Client: How does a binder grip a helical surface where a tryptophan and aliphatic side chains lie among acids and bases? It has to cover the greasy parts without leaving charges stranded away from water. My target is a CADD family putative folate metabolism protein from bacteria.

Target sequence: MDWKTIDAAIEDLSLLKHPFYQAWTAGQLTKEDLRVYAQEYYHMERNFPRLVSRVHSNCLDAETRRLLVENLVDEELGADNHRELWLRFAEGLGLSREEVVSSEPSPKTRASFESLMSLCSGDVVDGLAALYAYESQLPRVSESKIQGLKNFYGMTDAKALGFFTVHKTADVWHSQVERKAIEAAGGDAARVKAAAQTACEALRGFLDGVDRDTRLKREPMVCAAS

Starting minibinder, 93 residues: MRFIEQLLDMILEILDEFSDSSDEQRRALYEYLFLKARRILRHAERRGRDPEIVRRFMRILDDADIESMSPEEMEEFIREFVEEVRESIRRHR

The predicted pose of the binder on its target:
């Protein structure tokens, strides 16, 4: 498998190159921008395990399926499951859990998740590539988010940062599981690359929606250019 | 046991891939891998693996003061631990 080419394609579409995350890194978001982001991403996070479950159901190799179950355990089980960690981050921004849980995802957030689910519902290689494109970026993205939150937004509380702390590490493991699963499924590098690019575009589309509802809403000339 | 060996191999691969990461990232990652190693021993215990061998390895993990270790010391500890567990599995095969 040509992971160098696949990883280069993911890097070309890196979430860290998106204007919303660049603003995060530069301290250019308001606290309210972060609250909007927290409410929108809750719907990506609470539904992410469903992507893993769909790929798991399509995976014929039993040992590969068991590796995916280990990824699901990280997401779903325990007092520090990833949905709970996100709610703690949202509380750190001054949101109540009720506000977050009852929020409605924007059309862009829905479209992003549906594109990822479409990949995960088809050929198992496409679904694994989508999961890999998502999770292989999260260690770097999480580190950048922690630094921004500490440097510009005064968030240093370990409970509030816990989601990002975990995703600096768990998704290293998760993305290695997905690599091994792709290799076990006999994935074609061109197919893996194309599916990974589609997933990256879906994730950037999510950020486009958040950016439109935050930064670009405050700066109408920029919004008109999009 | 093939599943358990695969999990141990993943730990070693991650150690190799992330050896050049920052001290903060490495510490967080190695703490996560320490928890994975413990979970792997739980799998071996449930499979009816030799209880004294599993108990010995579990005590090694329990006695480790990882909070006092540098990232380099944690990496060395985890690598040696994983290699010893793999060797023990192979000797019983």
């Amino acid at each position: 498998m040509d992971w160098k080419t696949i990883d280069a394609a993911i890097e070309d579409l890196s979430l860290l190159k998106h204007p919303f995350y660049q603003a995060w890194t530069a301290g250019q978001l308001t606290k309210e921008d972060l609250r909007v982001y927290a409410q929108e991403y809750y719907h990506m996070e609470r539904n992410f395990p469903r992507l893993v479950s769909r790929v798991h159901s399509n995976c014929l190799d039993a040992e590969t399926r068991r590796l995916l179950v280990e990824n699901l355990v990280d997401e779903e089980l325990g007092a520090d499951n990833h949905r709970e960690l996100w709610l703690r981050f949202a509380e750190g921004l001054g949101l109540s859990r009720e506000e977050v849980v009852s929020s409605e995802p924007s059309p862009k957030t829905r479209a992003s998740f549906e594109s990822l689910m479409s990949l995960c519902s088809g050929d198992v290689v496409d679904g694994l590539a989508a999961l890999y494109a998502y999770e292989s970026q999260l260690p770097r993205v999480s580190e950048s988010k922690i630094q921004g939150l500490k440097n510009f937004y005064g968030m240093t509380d370990a409970k509030a940062l816990g989601f990002f702390t975990v995703h600096k590490t768990a998704d290293v493991w998760h993305s290695q599981v997905e690599r091994k699963a792709i290799e076990a499924a006999g994935g074609d590098a061109a197919r893996v690359k194309a599916a990974a690019q589609t997933a990256c575009e879906a994730l950037r589309g999510f950020l486009d929606g958040v950016d439109r509802d935050t930064r670009l809403k405050r700066e109408p000339m920029v919004c008109a250019a999009s | 046991m093939r599943f358990i060996e695969q999990l141990l191999d993943m730990i070693l691969e991650i150690l190799d891939e992330f050896s050049d990461s920052s001290d903060e990232q490495r510490r967080a990652l190695y703490e996560y891998l320490f928890l994975k190693a413990r979970r792997i021993l739980r799998h071996a215990e449930r499979r009816g693996r030799d209880p004294e061998i599993v108990r010995r390895f579990m005590r090694i993990l329990d006695d480790a003061d990882i909070e006092s270790m540098s990232p380099e010391e944690m990496e060395e500890f985890i690598r040696e631990f994983v290699e010893e567990v793999r060797e023990s599995i192979r000797r019983h095969r």

Consultant: This design uses two helices. Helix 1 lays mostly nonpolar side chains along the target's L67, V172 and W173. Helix 2 also meets W173 and faces the target's E70, D74 and K168. The structures are computed, and every change in binding reflects how a predictive model rates that mutant's interface, with nothing measured. Each mutant builds on the working design, meaning the best so far.

Client: What does M10W do in helix 1?

Consultant: The mutant is far less likely to bind, by the model. The binder's M10 lies against the target's W173, Q176, V177 and K180, and with tryptophan there the binder cannot be placed reliably. A large, rigid ring probably does not fit where a flexible chain does.

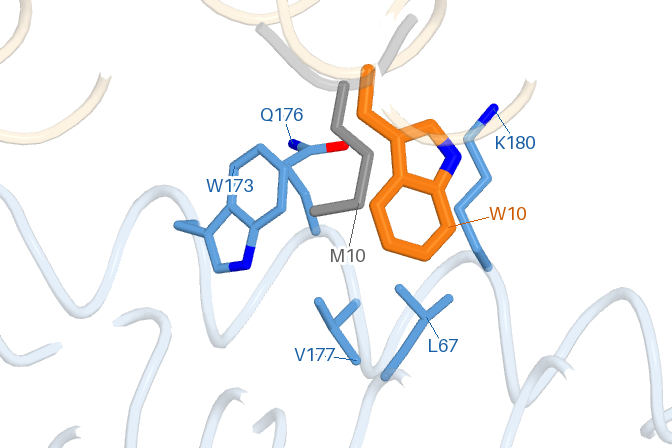
M10W beside target residues L67, W173, Q176, V177 and K180, with the old side chain gray, the new one orange and the target's residues blue. Here and below, any dashes link polar atoms that lie close in one sampled model; the text counts only contacts that most of the models share.

Client: And E13R together with I14N, further along that helix?

Consultant: That pair is predicted to be very harmful. Originally, E13 forms a salt bridge with the target's K180, and I14 covers its V172, W173 and Q176. The mutant has no dependable docking position. Reversing a charge beside lysine or making a greasy contact polar could each be responsible.

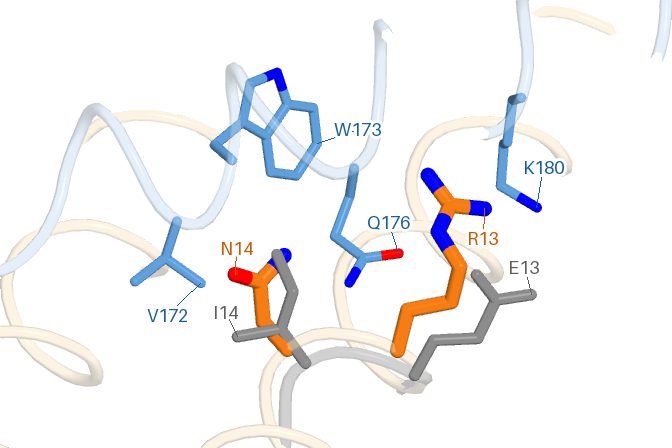
E13R and I14N laid onto the earlier design's pose, with target residues V172, W173, Q176 and K180.

Client: What about R2Q, at the start of helix 1?

Consultant: It is predicted to be harmless, with no gain either. R2 rests against the target's E63, while glutamine finds no lasting partner, so that contact seems to contribute little. The starting sequence remains the working design.

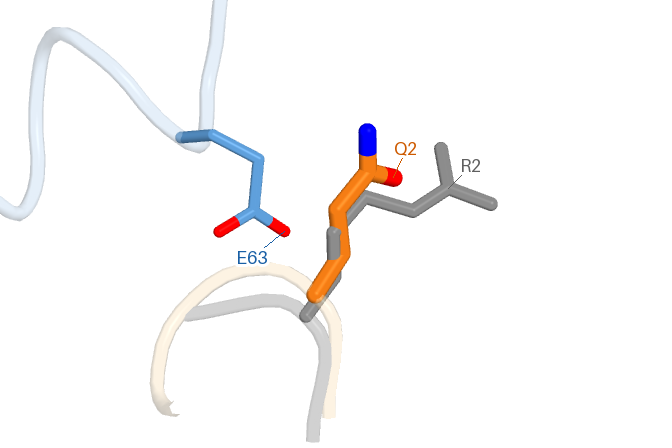
R2Q with target residue E63.

Client: How does A28L fare in helix 2?

Consultant: By the model, this mutant is about as likely to bind as before. Alanine only grazes the target's T169, and the longer leucine reaches its T165. Extra nonpolar bulk here apparently earns nothing, and the replacement is not kept.

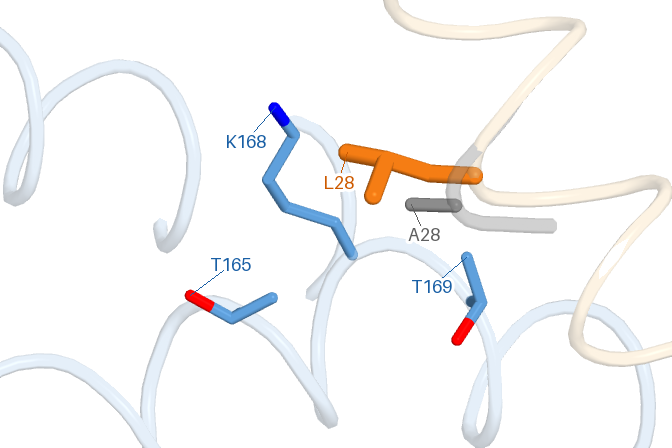
A28L with target residues T165, K168 and T169.

Client: And K36G, in the same helix?

Consultant: The mutant is much less likely to bind, by the model. K36 forms salt bridges with the target's E70 and D74 and lies along its W173. With glycine, no trustworthy complex emerges. Losing both the charge and the hydrocarbon stem is a likely cause, and glycine may also loosen the helix.

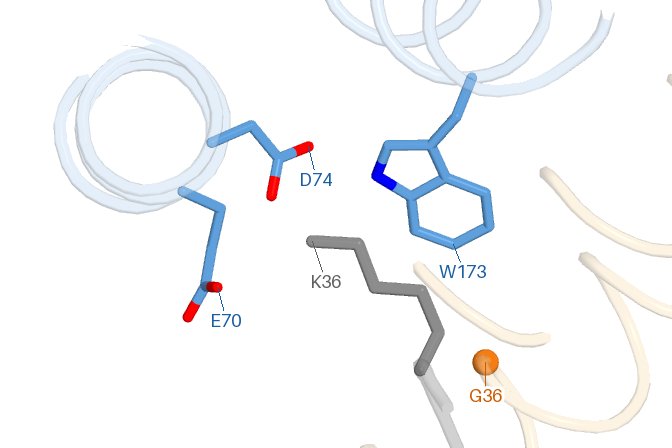
K36G with target residues E70, D74 and W173.

Client: What happens with F18H in helix 1?

Consultant: This replacement is predicted to be harmless. Histidine sits against the target's V172 as phenylalanine does, and the binder's Y32 settles against the target's D74. A more polar ring seems adequate here, but it brings no advantage, so F18 stays.

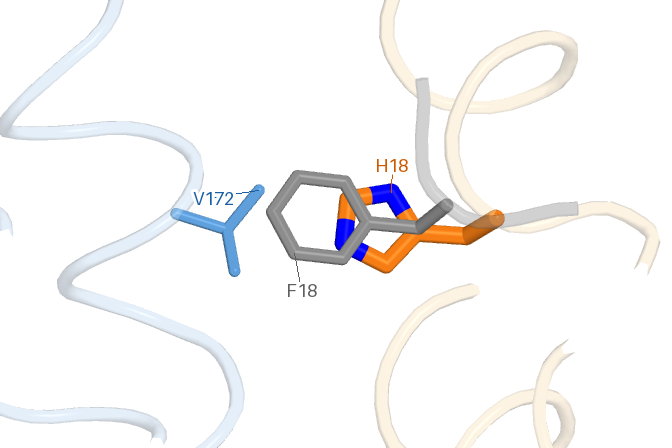
F18H with target residue V172.

Client: What about I14A?

Consultant: It is predicted to be harmful. Isoleucine spans the target's V172, W173 and Q176, whereas alanine just brushes V172. The binder's Y32 also loses its contact with the target's T169. A methyl group is probably too small to cover this patch.

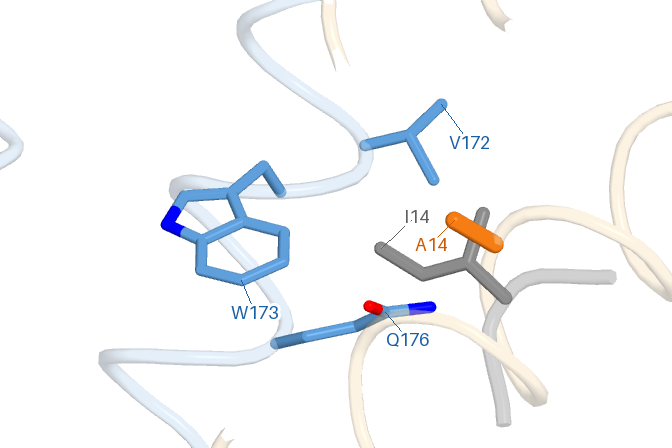
I14A with target residues V172, W173 and Q176.

Client: And K36R?

Consultant: This mutant is more likely to bind, by the model, and becomes the working design. Arginine keeps the salt bridges to the target's E70 and D74 and the contact with its W173, while the binder's R39 gains a salt bridge to D74. Arginine's broad, flat charged group may serve neighbouring acids better than lysine's compact tip.

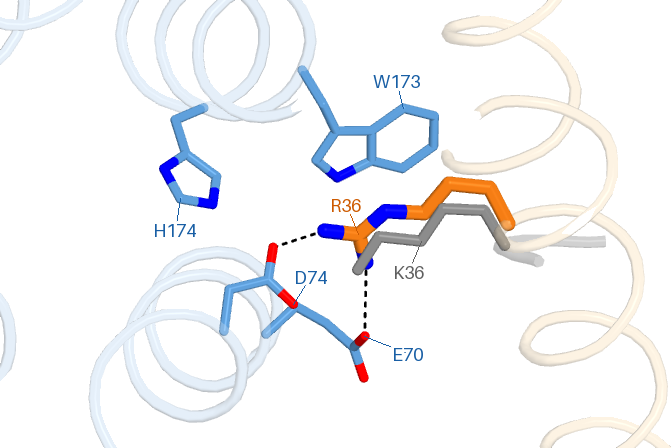
K36R with target residues E70, D74, W173 and H174.

Client: With R36 in place, what does L7V do in helix 1?

Consultant: It leaves the design less likely to bind, by the model. Valine still meets the target's W173, as leucine does, and the binder's M10 gains contact with the target's L67, so the contacts do not explain the drop. Valine's shorter reach or poorer fit in a helix might.

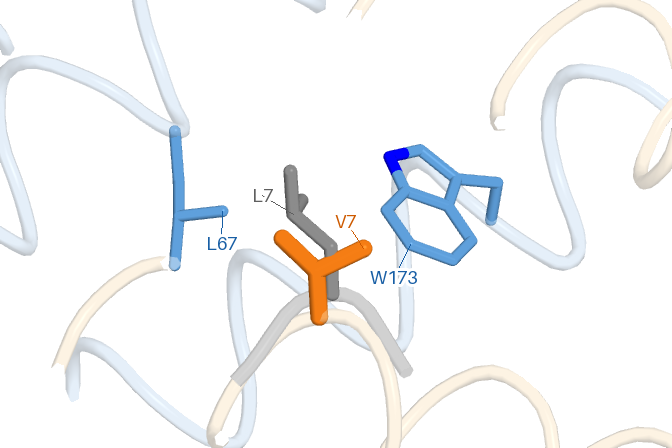
L7V with target residues L67 and W173.

Client: How about R36E?

Consultant: That replacement is predicted to be harmful. Glutamate still lies against the target's W173 and hydrogen bonds to it, but the salt bridges to the target's E70 and D74 give way to like charges close together. The binder's R39 also loses its bridge to E70. Repulsion plausibly outweighs the gains elsewhere, which include a bridge from the binder's R47 to the target's E63.

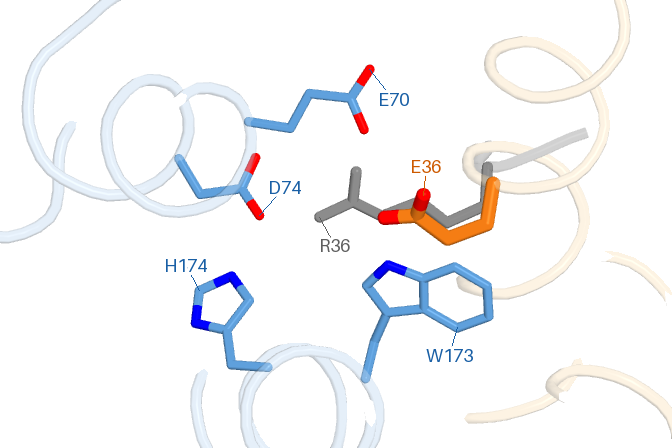
R36E with target residues E70, D74, W173 and H174.

Client: What does F3N do, early in helix 1?

Consultant: By the model, the mutant is far less likely to bind. In the working design, F3 lies across the target's R66 and L67, while asparagine reaches only R66. This suggests that covering L67 with a broad nonpolar face matters.

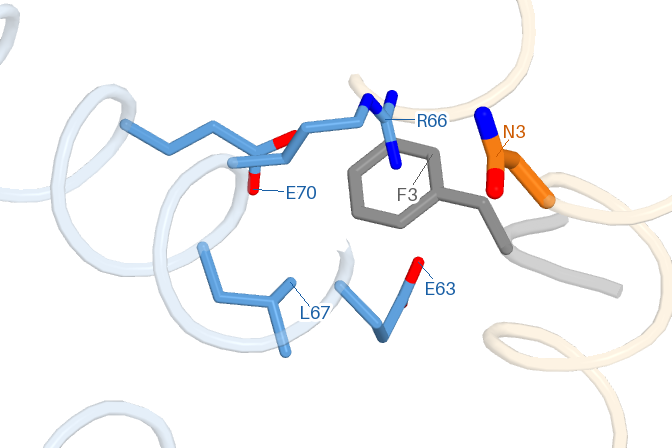
F3N with target residues E63, R66, L67 and E70.

Client: And A28E in helix 2?

Consultant: It is predicted to be helpful, and joins K36R in the working design. Where alanine hardly reaches the target's T169, glutamate forms a salt bridge with its K168, though it also comes near the target's acidic E143. Since leucine makes no difference here, the benefit probably comes from charge pairing more than size.

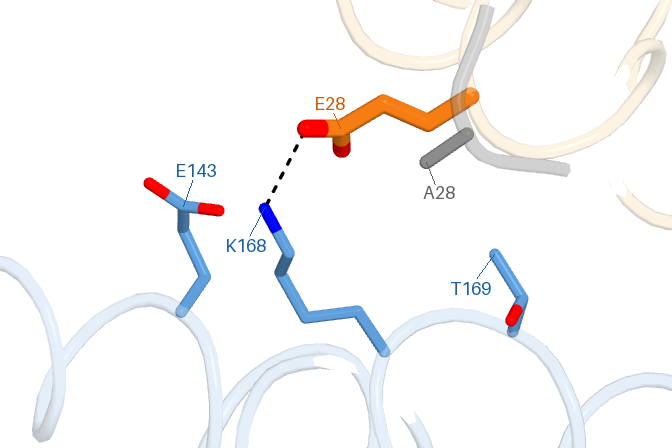
A28E with target residues E143, K168 and T169.

Client: What about Q6M with M10A, both in helix 1?

Consultant: Together they make the design more likely to bind, by the model, and both are carried forward. Q6 only skims the target's E63, L67 and K180, whereas methionine settles onto E63 and L67. A10 keeps contact with the target's W173 and Q176 but gives up V177 and K180. Among other shifts, the binder's R47 gains a salt bridge to the target's E63, and the binder's L33 leaves W173. Better coverage of L67 or less crowding near W173 could explain the gain, but neither replacement is tested alone.

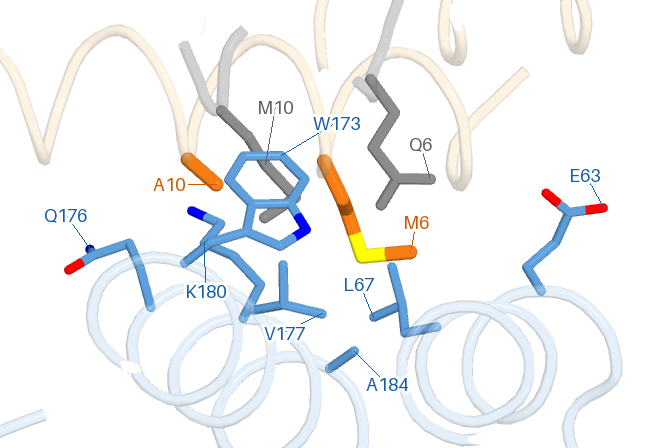
Q6M and M10A with target residues including E63, L67, W173, Q176, V177 and K180.

Client: How do L7Q and E13D fare together?

Consultant: The pair is predicted to be harmless, and the working design stays as it is. Glutamine touches the target's L67 and W173, as leucine now does. Aspartate keeps the salt bridge to the target's K180 but loses its Q176, which hydrogen bonds to the binder's E17 instead. Set beside L7V, this hints that reach and shape matter more than greasiness at position 7, although the paired replacement could mask a cost.

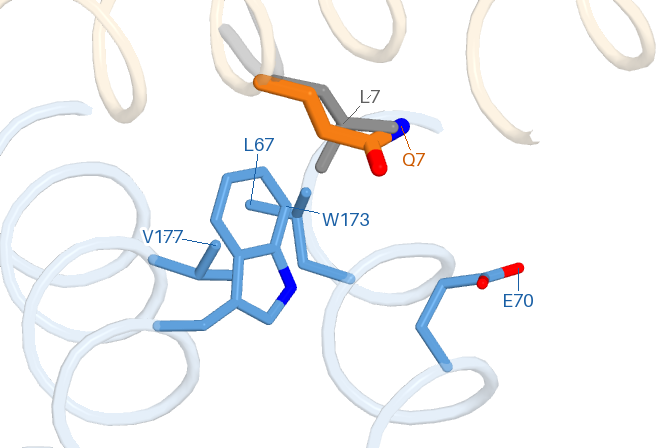
L7Q with target residues L67, E70, W173 and V177.

Client: What does I14N do by itself?

Consultant: It is predicted to be very harmful. Isoleucine's fit against the target's V172, W173 and Q176 gives way to a complex with no reliable arrangement. Asparagine's amide is probably costly to bury there. This replacement could therefore account for the earlier result with E13R, whose own effect remains unknown.

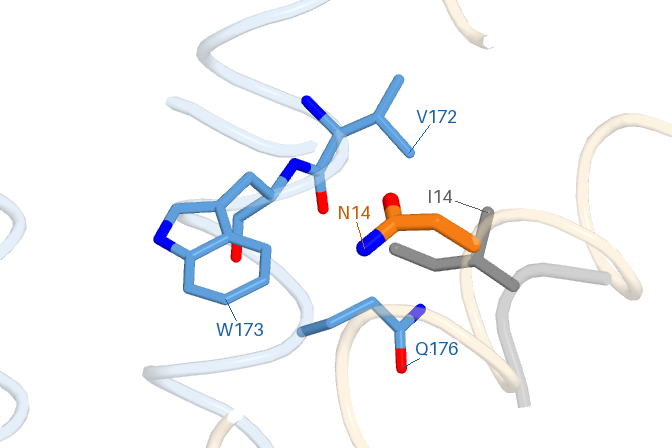
I14N with target residues V172, W173 and Q176.

Client: And I14E combined with H43R in helix 2?

Consultant: This mutant is much less likely to bind, by the model. Beforehand, I14 covers the patch around the target's V172, and H43 touches and hydrogen bonds to the target's E70. Afterwards, the binder's placement is too uncertain to read contacts from. A charge on that greasy patch is the likelier culprit, given the other results at position 14, but H43R cannot be cleared.

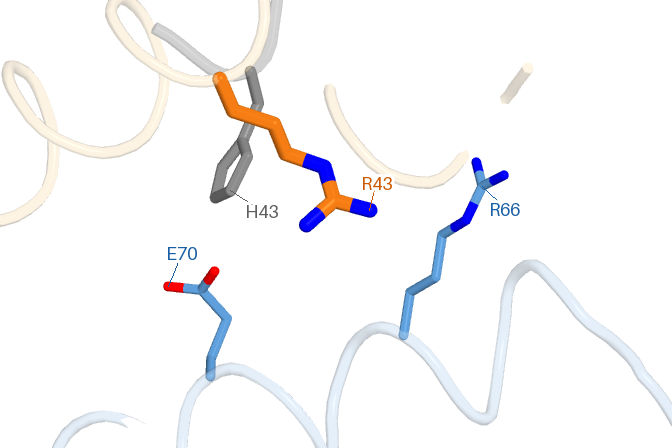
H43R laid onto the earlier design's pose, with target residues R66 and E70.

Client: What about I11E in helix 1 with I40A in helix 2?

Consultant: The combination is predicted to be strongly harmful. Glutamate still lies against the target's W173, as I11 does, while alanine loses I40's faint contact with that ring. The binder's H43 and R47 also lose their links to the target's E70 and E63, respectively. Burying an acid beside tryptophan, or disturbing the fit between the binder's helices, may be the cause, and the two replacements cannot be separated.

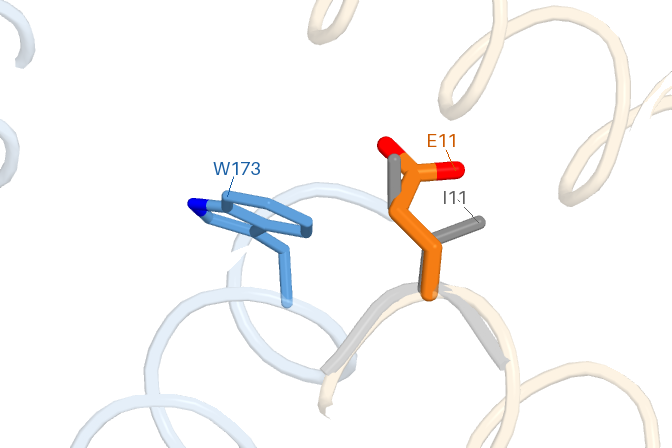
I11E with target residue W173.

Client: Which design comes out best overall?

Consultant: The one carrying Q6M, M10A, A28E and K36R. By the model, it is far more likely to bind than the starting design, and its interface is predicted with confidence.

Final sequence: MRFIEMLLDAILEILDEFSDSSDEQRRELYEYLFLRARRILRHAERRGRDPEIVRRFMRILDDADIESMSPEEMEEFIREFVEEVRESIRRHR

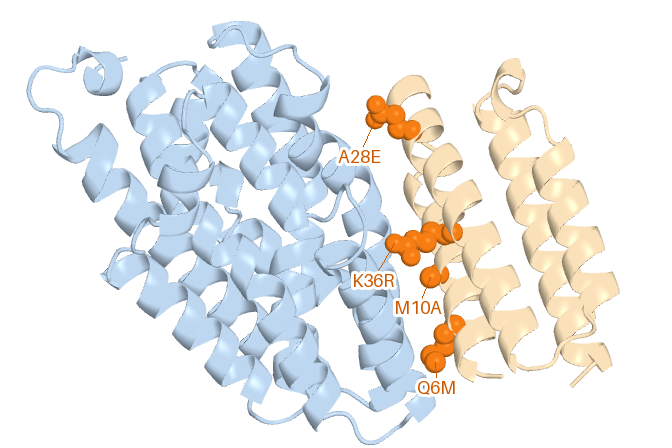
The whole final complex, with the target pale blue, the binder pale orange and the side chains changed by Q6M, M10A, A28E and K36R as orange spheres.

Client: So what does this target want from a binder?

Consultant: The predictions favor a close, mostly nonpolar collar around the target's W173, formed by the binder's L7, A10, I11, I14, Y32 and R36. Position 14 appears to need a substantial hydrophobic side chain that also covers the target's V172. Over the target's L67, they favor phenylalanine at binder position 3, along with methionine at 6 when paired with alanine at 10.

Around that core, they favor complementary charges. Arginine at binder position 36, supported by R39, meets the target's E70 and D74, and acids at binder positions 28 and 13 meet its K168 and K180. Binder positions 2 and 18 look more forgiving.

On the binder, the predictions argue against a bulky ring at 10, a small or polar residue at 14, a small polar one at 3, valine at 7, glycine or an acid at 36, and an acid at 11 combined with alanine at 40.